Interviewer: The target is a bacterial DUF4065 domain-containing protein, and its sequence, which may be only one domain of it, is MSTAVPPSTIKISGPLTRGDLLLLLYWFSDTNRVPEVVGIQGLSRLTRLSLILGDELGLRRTIDPFFEYHRTPAGGIASADVWSELLALRAYQVLKPLPSDEPMPPEEIEERRYLLEHHIPAHERSHYPLPTYFERDVLTNKGTFFAAKREDQTIQRWIAVFKTTPELNQLPLSDLTARALPLLGAHAAR
The starting minibinder is SSDFSKFSPDMQKFLREAEKLHDAIDKSPNFMKDPKINKSYEKVSKKAKEKGLSILQVLDLVNQ

Computed backbone of the complex, before any changes:
């Protein structure tokens, strides 16, 4: 990444934040890391990816607070914390939504409505949009710059885990749900 | 531009430095390799660490 620093002199960075986790998920969402092409479509997919990789990285036990996840009545997985962080990354201008004419899928609508009704205080609900279309968020130039810098400060064991992101991001949402649900059982037991 | 008046003078100076970095990335066609941008990042990153802030937390403050 940095061509100026030999590997033997690179300092391994400290713990990831929740925002760093999401930033790096977007950075690794495509094998080629092409800005404005790399992206994750929808909060439901992001939520499952963050749970699967957050668990694999050990972050659910070492970050306080990490994202809180809920099983919805329809069998989905939702997190107001992940939604809030996605919106923050848009506000920081490190992510932007690409235009879409694809209708938002029922699963995405159900999970957002569940969060609005059960996990987002009434006075905050206007900050959480229900868009008509199924938006894909991609890195901006700023997002690309900061993601590359964050990767340079990330230990190689964690990088190896993040490198599985492209394959996971290509799975159908149902497959991601199946992988993530057992991790909720462990979280719920705590 | 953002209003930093509620922060201490030292924090205001820092946030203005971070805002300049944020804006400079947008204006540079070769932002990844630009020595001025990378030098600005190193300065902002060092000061953020001294204040106990991640770079994303700094961006949150800049964009208030």
Structures and binding effects alike are computed here, and none of them is an experimental result. The first candidate carries Y41H, in the binder's second helix. Is it favourable or unfavourable for binding?

Designer: In the starting design, Tyr41 lies against the target's Phe145, Phe146 and Lys149. The substitution is predicted to be strongly unfavourable, so the starting design remains the running best. The model finds no binding arrangement it can trust, so His41 has no contacts worth reading. A likely reason is that histidine is smaller and more polar than tyrosine, which suits the two phenylalanines less well.

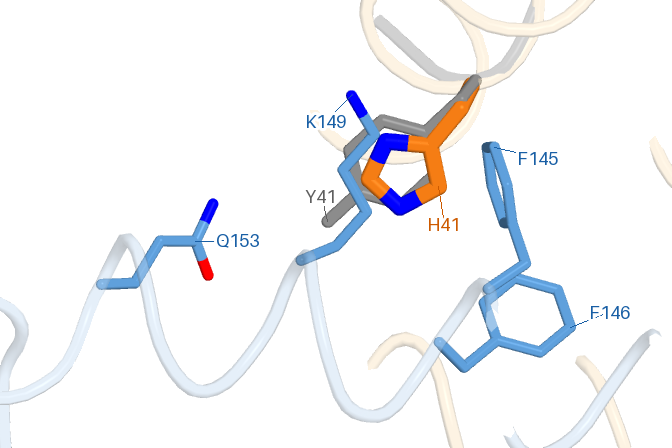
Y41H beside the target's Phe145, Phe146, Lys149 and Gln153, with the old side chain in gray, the new one in orange and the target's residues in blue. Dashes in these pictures mark polar contacts in a single prediction; the description keeps to bonds found in a majority of the models.

Interviewer: Next is L56N, in the third helix. Would this variant outcompete the running best for the target?

Designer: Leu56 starts out against the target's Gly19 and Leu23. No, plausibly the variant would lose, and by a large predicted margin, so nothing is carried forward. Again the complex isn't modelled reliably enough to place the new side chain. Asparagine swaps a greasy side chain for a polar one, probably a poor match for a neighbour like Leu23.

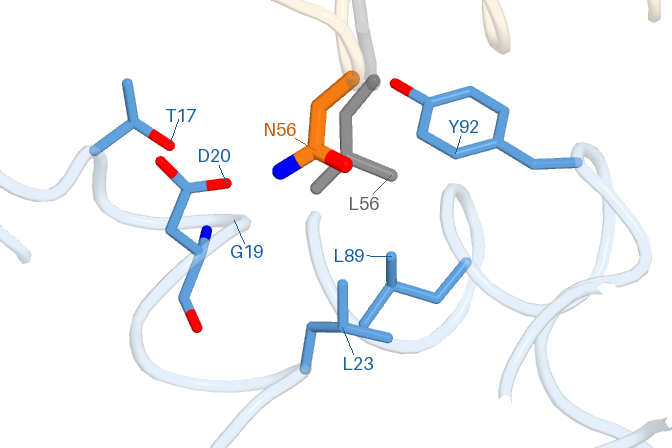
L56N with the target's Thr17, Gly19, Asp20, Leu23, Leu89 and Tyr92.

Interviewer: L21Y is in the first helix. What is its impact on binding strength?

Designer: Leu21 makes only slight contact with the target's Phe146. Predicted binding strength falls sharply, and the starting design stays in front. Tyr21 has no dependable modelled position. Tyrosine's extra bulk may be hard to accommodate, but so slight an original contact doesn't explain so large a loss.

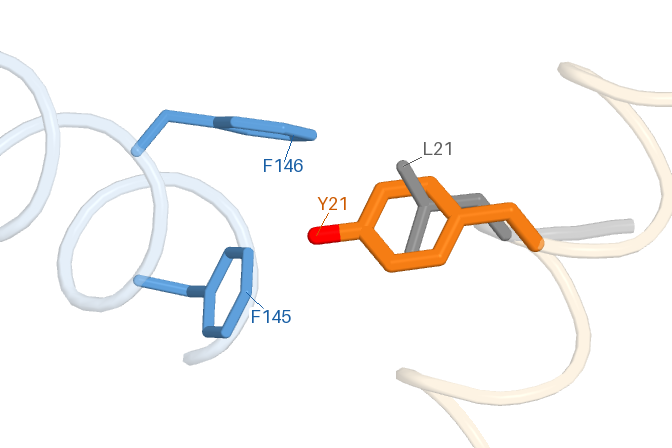
L21Y near the target's Phe145 and Phe146.

Interviewer: One helical turn along is H22F. Favourable or unfavourable?

Designer: His22 rests on the target's Lys142. The substitution is predicted to be favourable, and H22F becomes part of the running best. Phe22 keeps Lys142 and adds Phe146, probably helped by its nonpolar, aromatic ring. Around it, the backbones of the binder's Ile25 and Asp26 gain hydrogen bonds to the target's Asn141, and Leu59 now reaches Lys142. In exchange, Ile25 and Tyr41 lose their packing against Phe146.

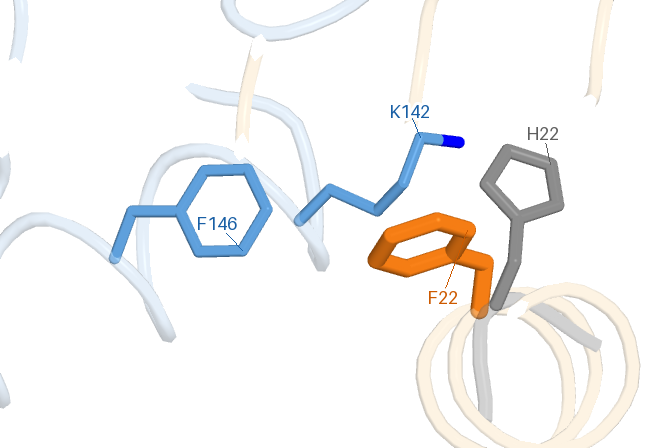
H22F with the target's Lys142 and Phe146.

Interviewer: The next candidate makes two substitutions, N38Q in helix two and L59M in helix three. Would it outcompete the running best?

Designer: Asn38 packs against the target's Phe145 and hydrogen-bonds to Lys149, while Leu59 covers Tyr92 and Lys142. Plausibly not; the two are predicted to be evenly matched, and the running best is unchanged. Gln38 keeps the hydrogen bond but loses Phe145. Met59 keeps both of leucine's neighbours and adds Phe146. Each new residue resembles the old one in polarity, which may be why little changes, though small opposing effects could also be cancelling out.

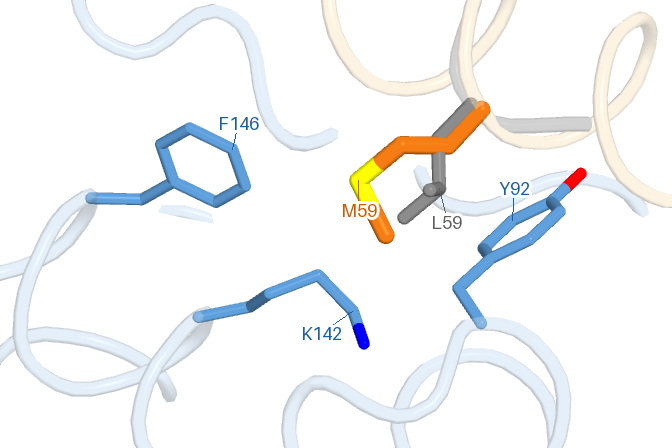
L59M with the target's Tyr92, Lys142 and Phe146.

Interviewer: I25M returns to the first helix. What does it do to binding strength?

Designer: Ile25 packs on the target's Asn141, Lys142 and Phe145, and its backbone hydrogen-bonds to Asn141. Predicted binding strength drops by a large amount, so isoleucine stays. The binder shifts on the target. Met25 touches Phe145 and Phe146 but gives up Asn141 and Lys142. Phe22 also comes away from Lys142, and Asp26 loses its packing there and its backbone hydrogen bond to Asn141. New contacts from Phe31, Tyr41 and Leu56 don't make up for this. Methionine is longer and more flexible than isoleucine, so it may not settle into the same space.

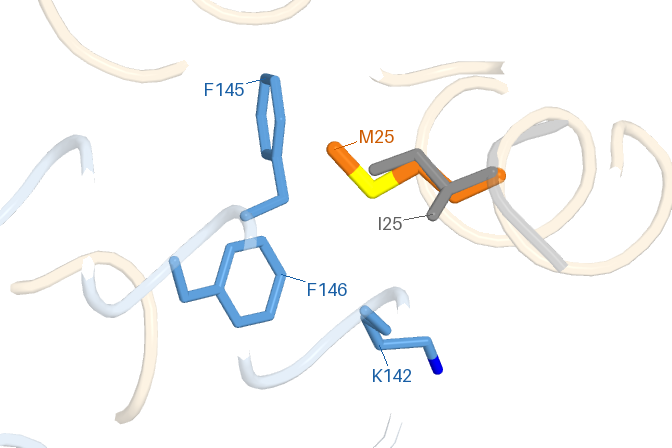
I25M with the target's Lys142, Phe145 and Phe146.

Interviewer: Position 25 comes up again in I25V, paired with L56K. Is the pair favourable?

Designer: Ile25 has the contacts just described, and Leu56 in the running best sits against the target's Tyr92. The pair is predicted to be strongly unfavourable and isn't kept. The binder adopts a different pose, in which Val25 meets only Lys149 and Lys56 has no lasting contact with the target. Valine is shorter than isoleucine, and lysine puts a charge where a nonpolar side chain had been. Either could contribute, and this candidate can't separate them.

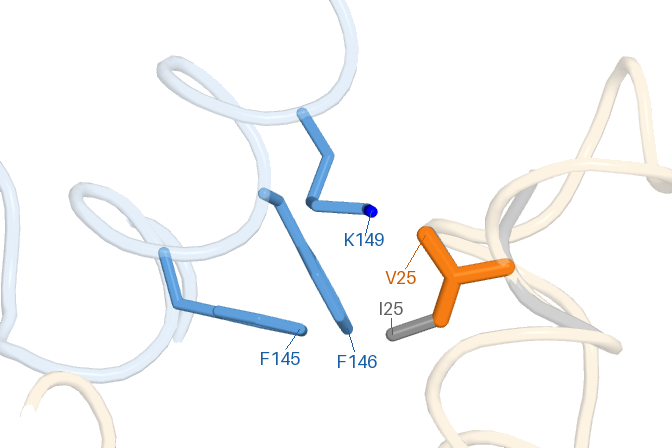
I25V with the target's Phe145, Phe146 and Lys149.

Interviewer: Now D26R in helix one, together with E42F in helix two. Would this variant outcompete the running best?

Designer: Asp26 forms a salt bridge with the target's Lys142, packs on it, and hydrogen-bonds to Asn141 through its backbone. Glu42 has no steady target contact. No, plausibly the variant would lose heavily, and both original residues stay. No trustworthy pose emerges for either replacement. Arginine would bring positive charge towards a positive lysine, a likely problem, but E42F may also do harm.

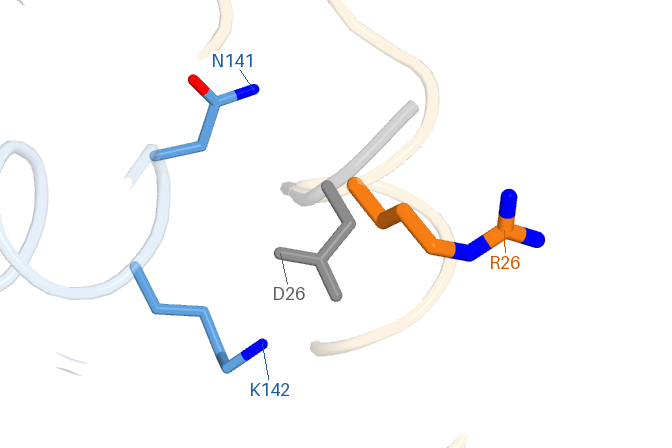
D26R with the target's Asn141 and Lys142.

Interviewer: L56V and D60A come together in the third helix. What is their impact on binding strength?

Designer: Leu56 and Asp60 both pack on the target's Tyr92. Predicted binding strength increases, and both substitutions join H22F in the running best. Val56 now touches Ile10, Ile12, Tyr92 and Phe146, while Ala60 stays on Tyr92. Nearby, the side chain of the binder's Asn63 gains a hydrogen bond to the backbone of Tyr92. Small nonpolar side chains seem to suit this largely greasy patch, though the pair doesn't show which change matters more.

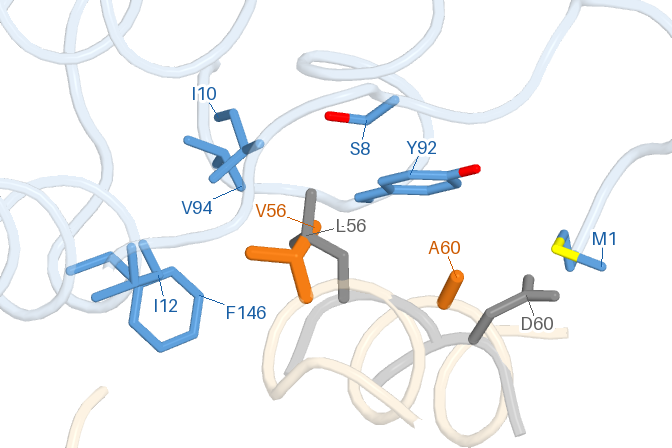
L56V and D60A with the target's Met1, Ser8, Ile10, Ile12, Tyr92, Val94 and Phe146.

Interviewer: Another pair, F22D and Y41Q, alters two aromatic residues. Favourable or unfavourable?

Designer: Phe22 covers the target's Lys142 and Phe146, and Tyr41 lies on Phe145 and Lys149. The pair is predicted to be strongly unfavourable, so both aromatics remain. Neither new side chain can be placed with confidence. Both replacements are polar and lack a ring, so a loss of nonpolar packing is the likely cause. An acid near Lys142 evidently doesn't rescue the pair.

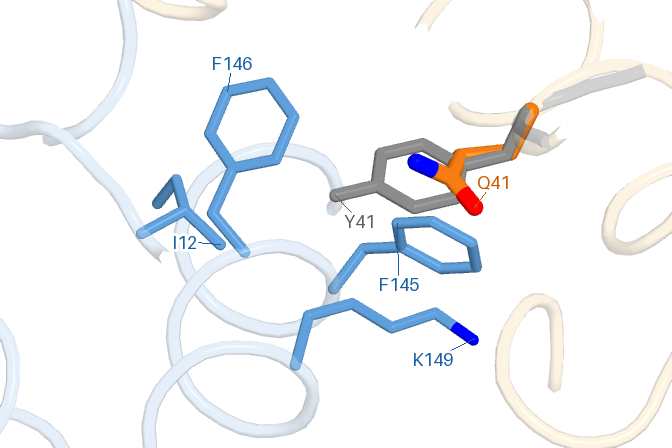
Y41Q with the target's Ile12, Phe145, Phe146 and Lys149.

Interviewer: L59H and A60F are neighbours in helix three. Would they outcompete the running best?

Designer: Leu59 packs on the target's Tyr92, Lys142 and Phe146, and Ala60 on Tyr92. No, plausibly they would lose by a wide predicted margin, and the running best stands. His59 hydrogen-bonds to the backbone of Tyr92 and still meets Lys142, but its packing on Tyr92 and Phe146 is gone. Phe60 stays on Tyr92, while Asn63 loses its hydrogen bond there. Polar histidine probably covers the aromatics less well than leucine, and Phe60 may add unwelcome bulk; their shares can't be told apart.

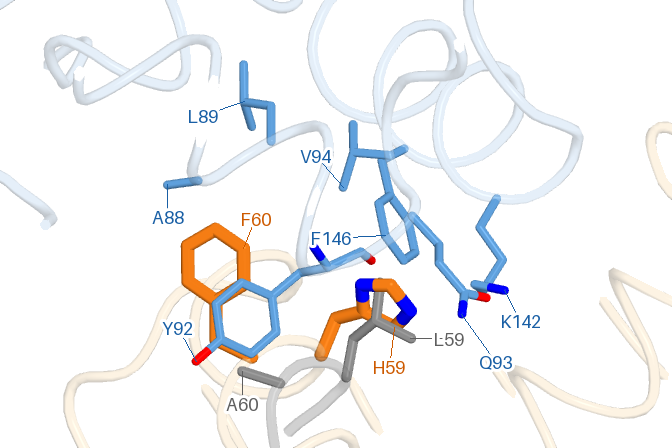
L59H and A60F with the target's Ala88, Leu89, Tyr92, Gln93, Val94, Lys142 and Phe146.

Interviewer: F22W trades one aromatic for another. What is its impact on binding strength?

Designer: Phe22 packs on the target's Lys142 and Phe146. Predicted binding strength decreases, a clear loss but not among the largest, and phenylalanine is retained. Trp22 keeps both contacts, yet Val56 loses Ile12 and Phe146. Tryptophan's larger ring system may disturb the surrounding fit.

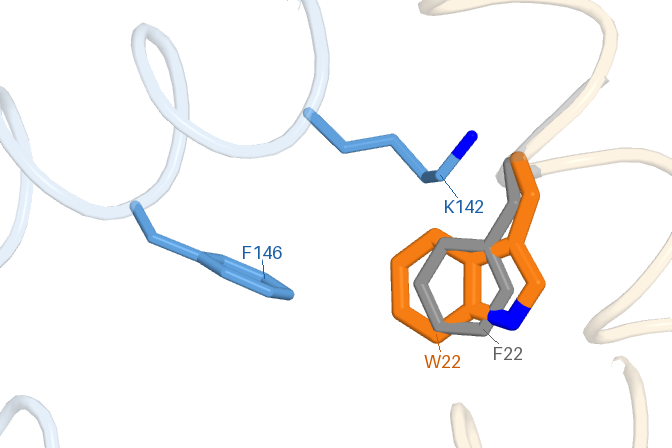
F22W with the target's Lys142 and Phe146.

Interviewer: S54V sits in the loop before helix three. Is it favourable?

Designer: Ser54 only grazes the target's Ile10. Neither; it is predicted to be neutral, and serine stays in the running best. Val54 grazes Ile10 and Lys11. Elsewhere Tyr41 gains Phe146 while Val56 loses Ile12. With so little contact at position 54, its side chain probably has little influence here.

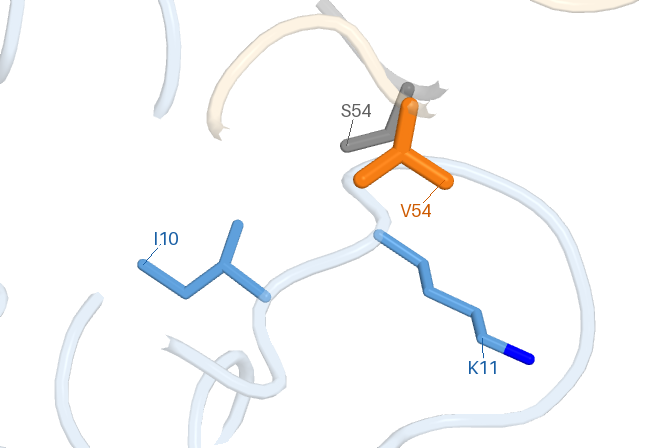
S54V with the target's Ile10 and Lys11.

Interviewer: The same loop position changes in S54M, alongside D26P. Would this candidate outcompete the running best?

Designer: Ser54 still only grazes Ile10, and Asp26 holds its salt bridge to Lys142 and its backbone hydrogen bond to Asn141. No, plausibly the candidate would lose, again by a large margin, and neither substitution is kept. The pose shifts: Pro26 has no steady target contact, and Met54 moves onto Gly14. Phe22 loses Lys142, Ile25 loses its backbone hydrogen bond to Asn141, and Val56 loses Ile12, against one gain, Tyr41 on Phe146. Proline carries no charge to pair with Lys142, a probable part of the loss, though S54M isn't cleared.

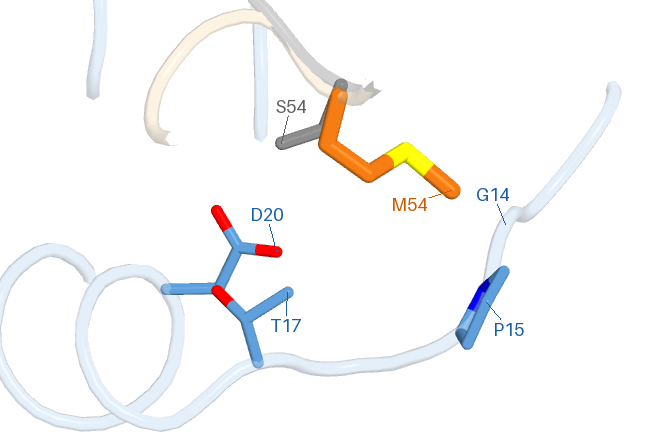
S54M with the target's Gly14, Pro15, Thr17 and Asp20.

Interviewer: F31V, in the loop after helix one, is joined by I37L in helix two. What happens to binding strength?

Designer: Phe31 packs on the target's Pro35, Asn141, Thr144 and Phe145, and Ile37 on Phe145. Predicted binding strength decreases greatly, so both originals stay. Val31 loses Pro35 but keeps its other neighbours, and Leu37 remains on Phe145. The backbone of Ser28 gains a hydrogen bond to Asn141. Against that, Met32 loses Phe145, Val56 loses Phe146, and Asn63 loses its hydrogen bond to the backbone of Tyr92. Valine is smaller and has no aromatic ring, which may weaken the packing, but I37L could share the blame.

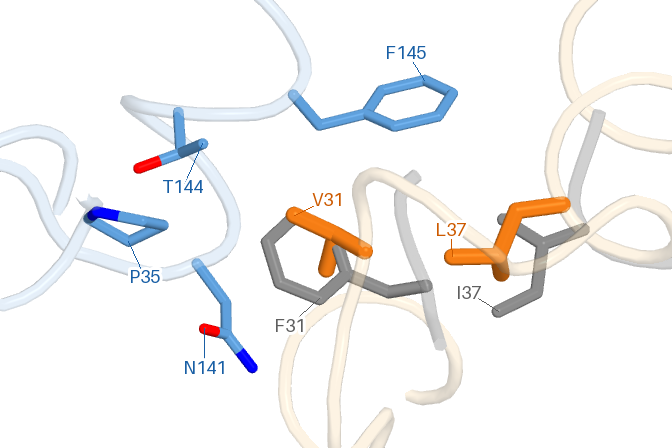
F31V and I37L with the target's Pro35, Asn141, Thr144 and Phe145.

Interviewer: Which design finishes as the overall best?

Designer: The one carrying H22F, L56V and D60A, predicted to bind far better than the starting design. Its sequence is SSDFSKFSPDMQKFLREAEKLFDAIDKSPNFMKDPKINKSYEKVSKKAKEKGLSIVQVLALVNQ

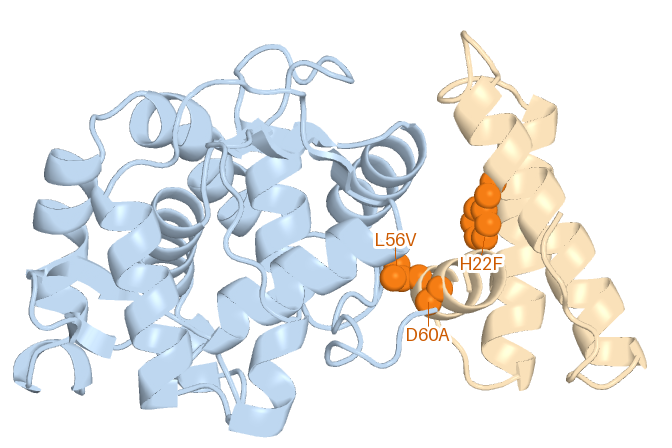
The whole final complex, with the target in pale blue, the binder in pale orange and the side chains that differ from the start as orange spheres.

Interviewer: What does this target want from a binder?

Designer: The predictions favor a nonpolar, partly aromatic face with a well-placed negative charge. In helix one, position 22 favors phenylalanine over histidine or tryptophan, against Lys142 and Phe146. Position 25 favors isoleucine: methionine alone loses badly, and valine fails in a pair. Asp26 looks worth keeping opposite Lys142, although both of its replacements were tested alongside other changes.

Around Phe145, Tyr41 is best kept, since histidine alone is costly. Phe31 and Ile37 are safer unchanged, though their separate roles are unresolved. Position 38 seems to tolerate glutamine, which keeps the hydrogen bond to Lys149.

In helix three, position 56 suits a compact nonpolar residue such as valine, near Ile10, Ile12, Tyr92 and Phe146; asparagine there is costly. Position 59 suits leucine, with methionine a plausible alternative, and alanine works at 60 within the winning pair. Asn63 can add a hydrogen bond to the backbone of Tyr92.

The things to avoid are polar replacements in the greasy contacts, positive charge facing Lys142, and added bulk where the fit is already close, as L21Y and F22W suggest.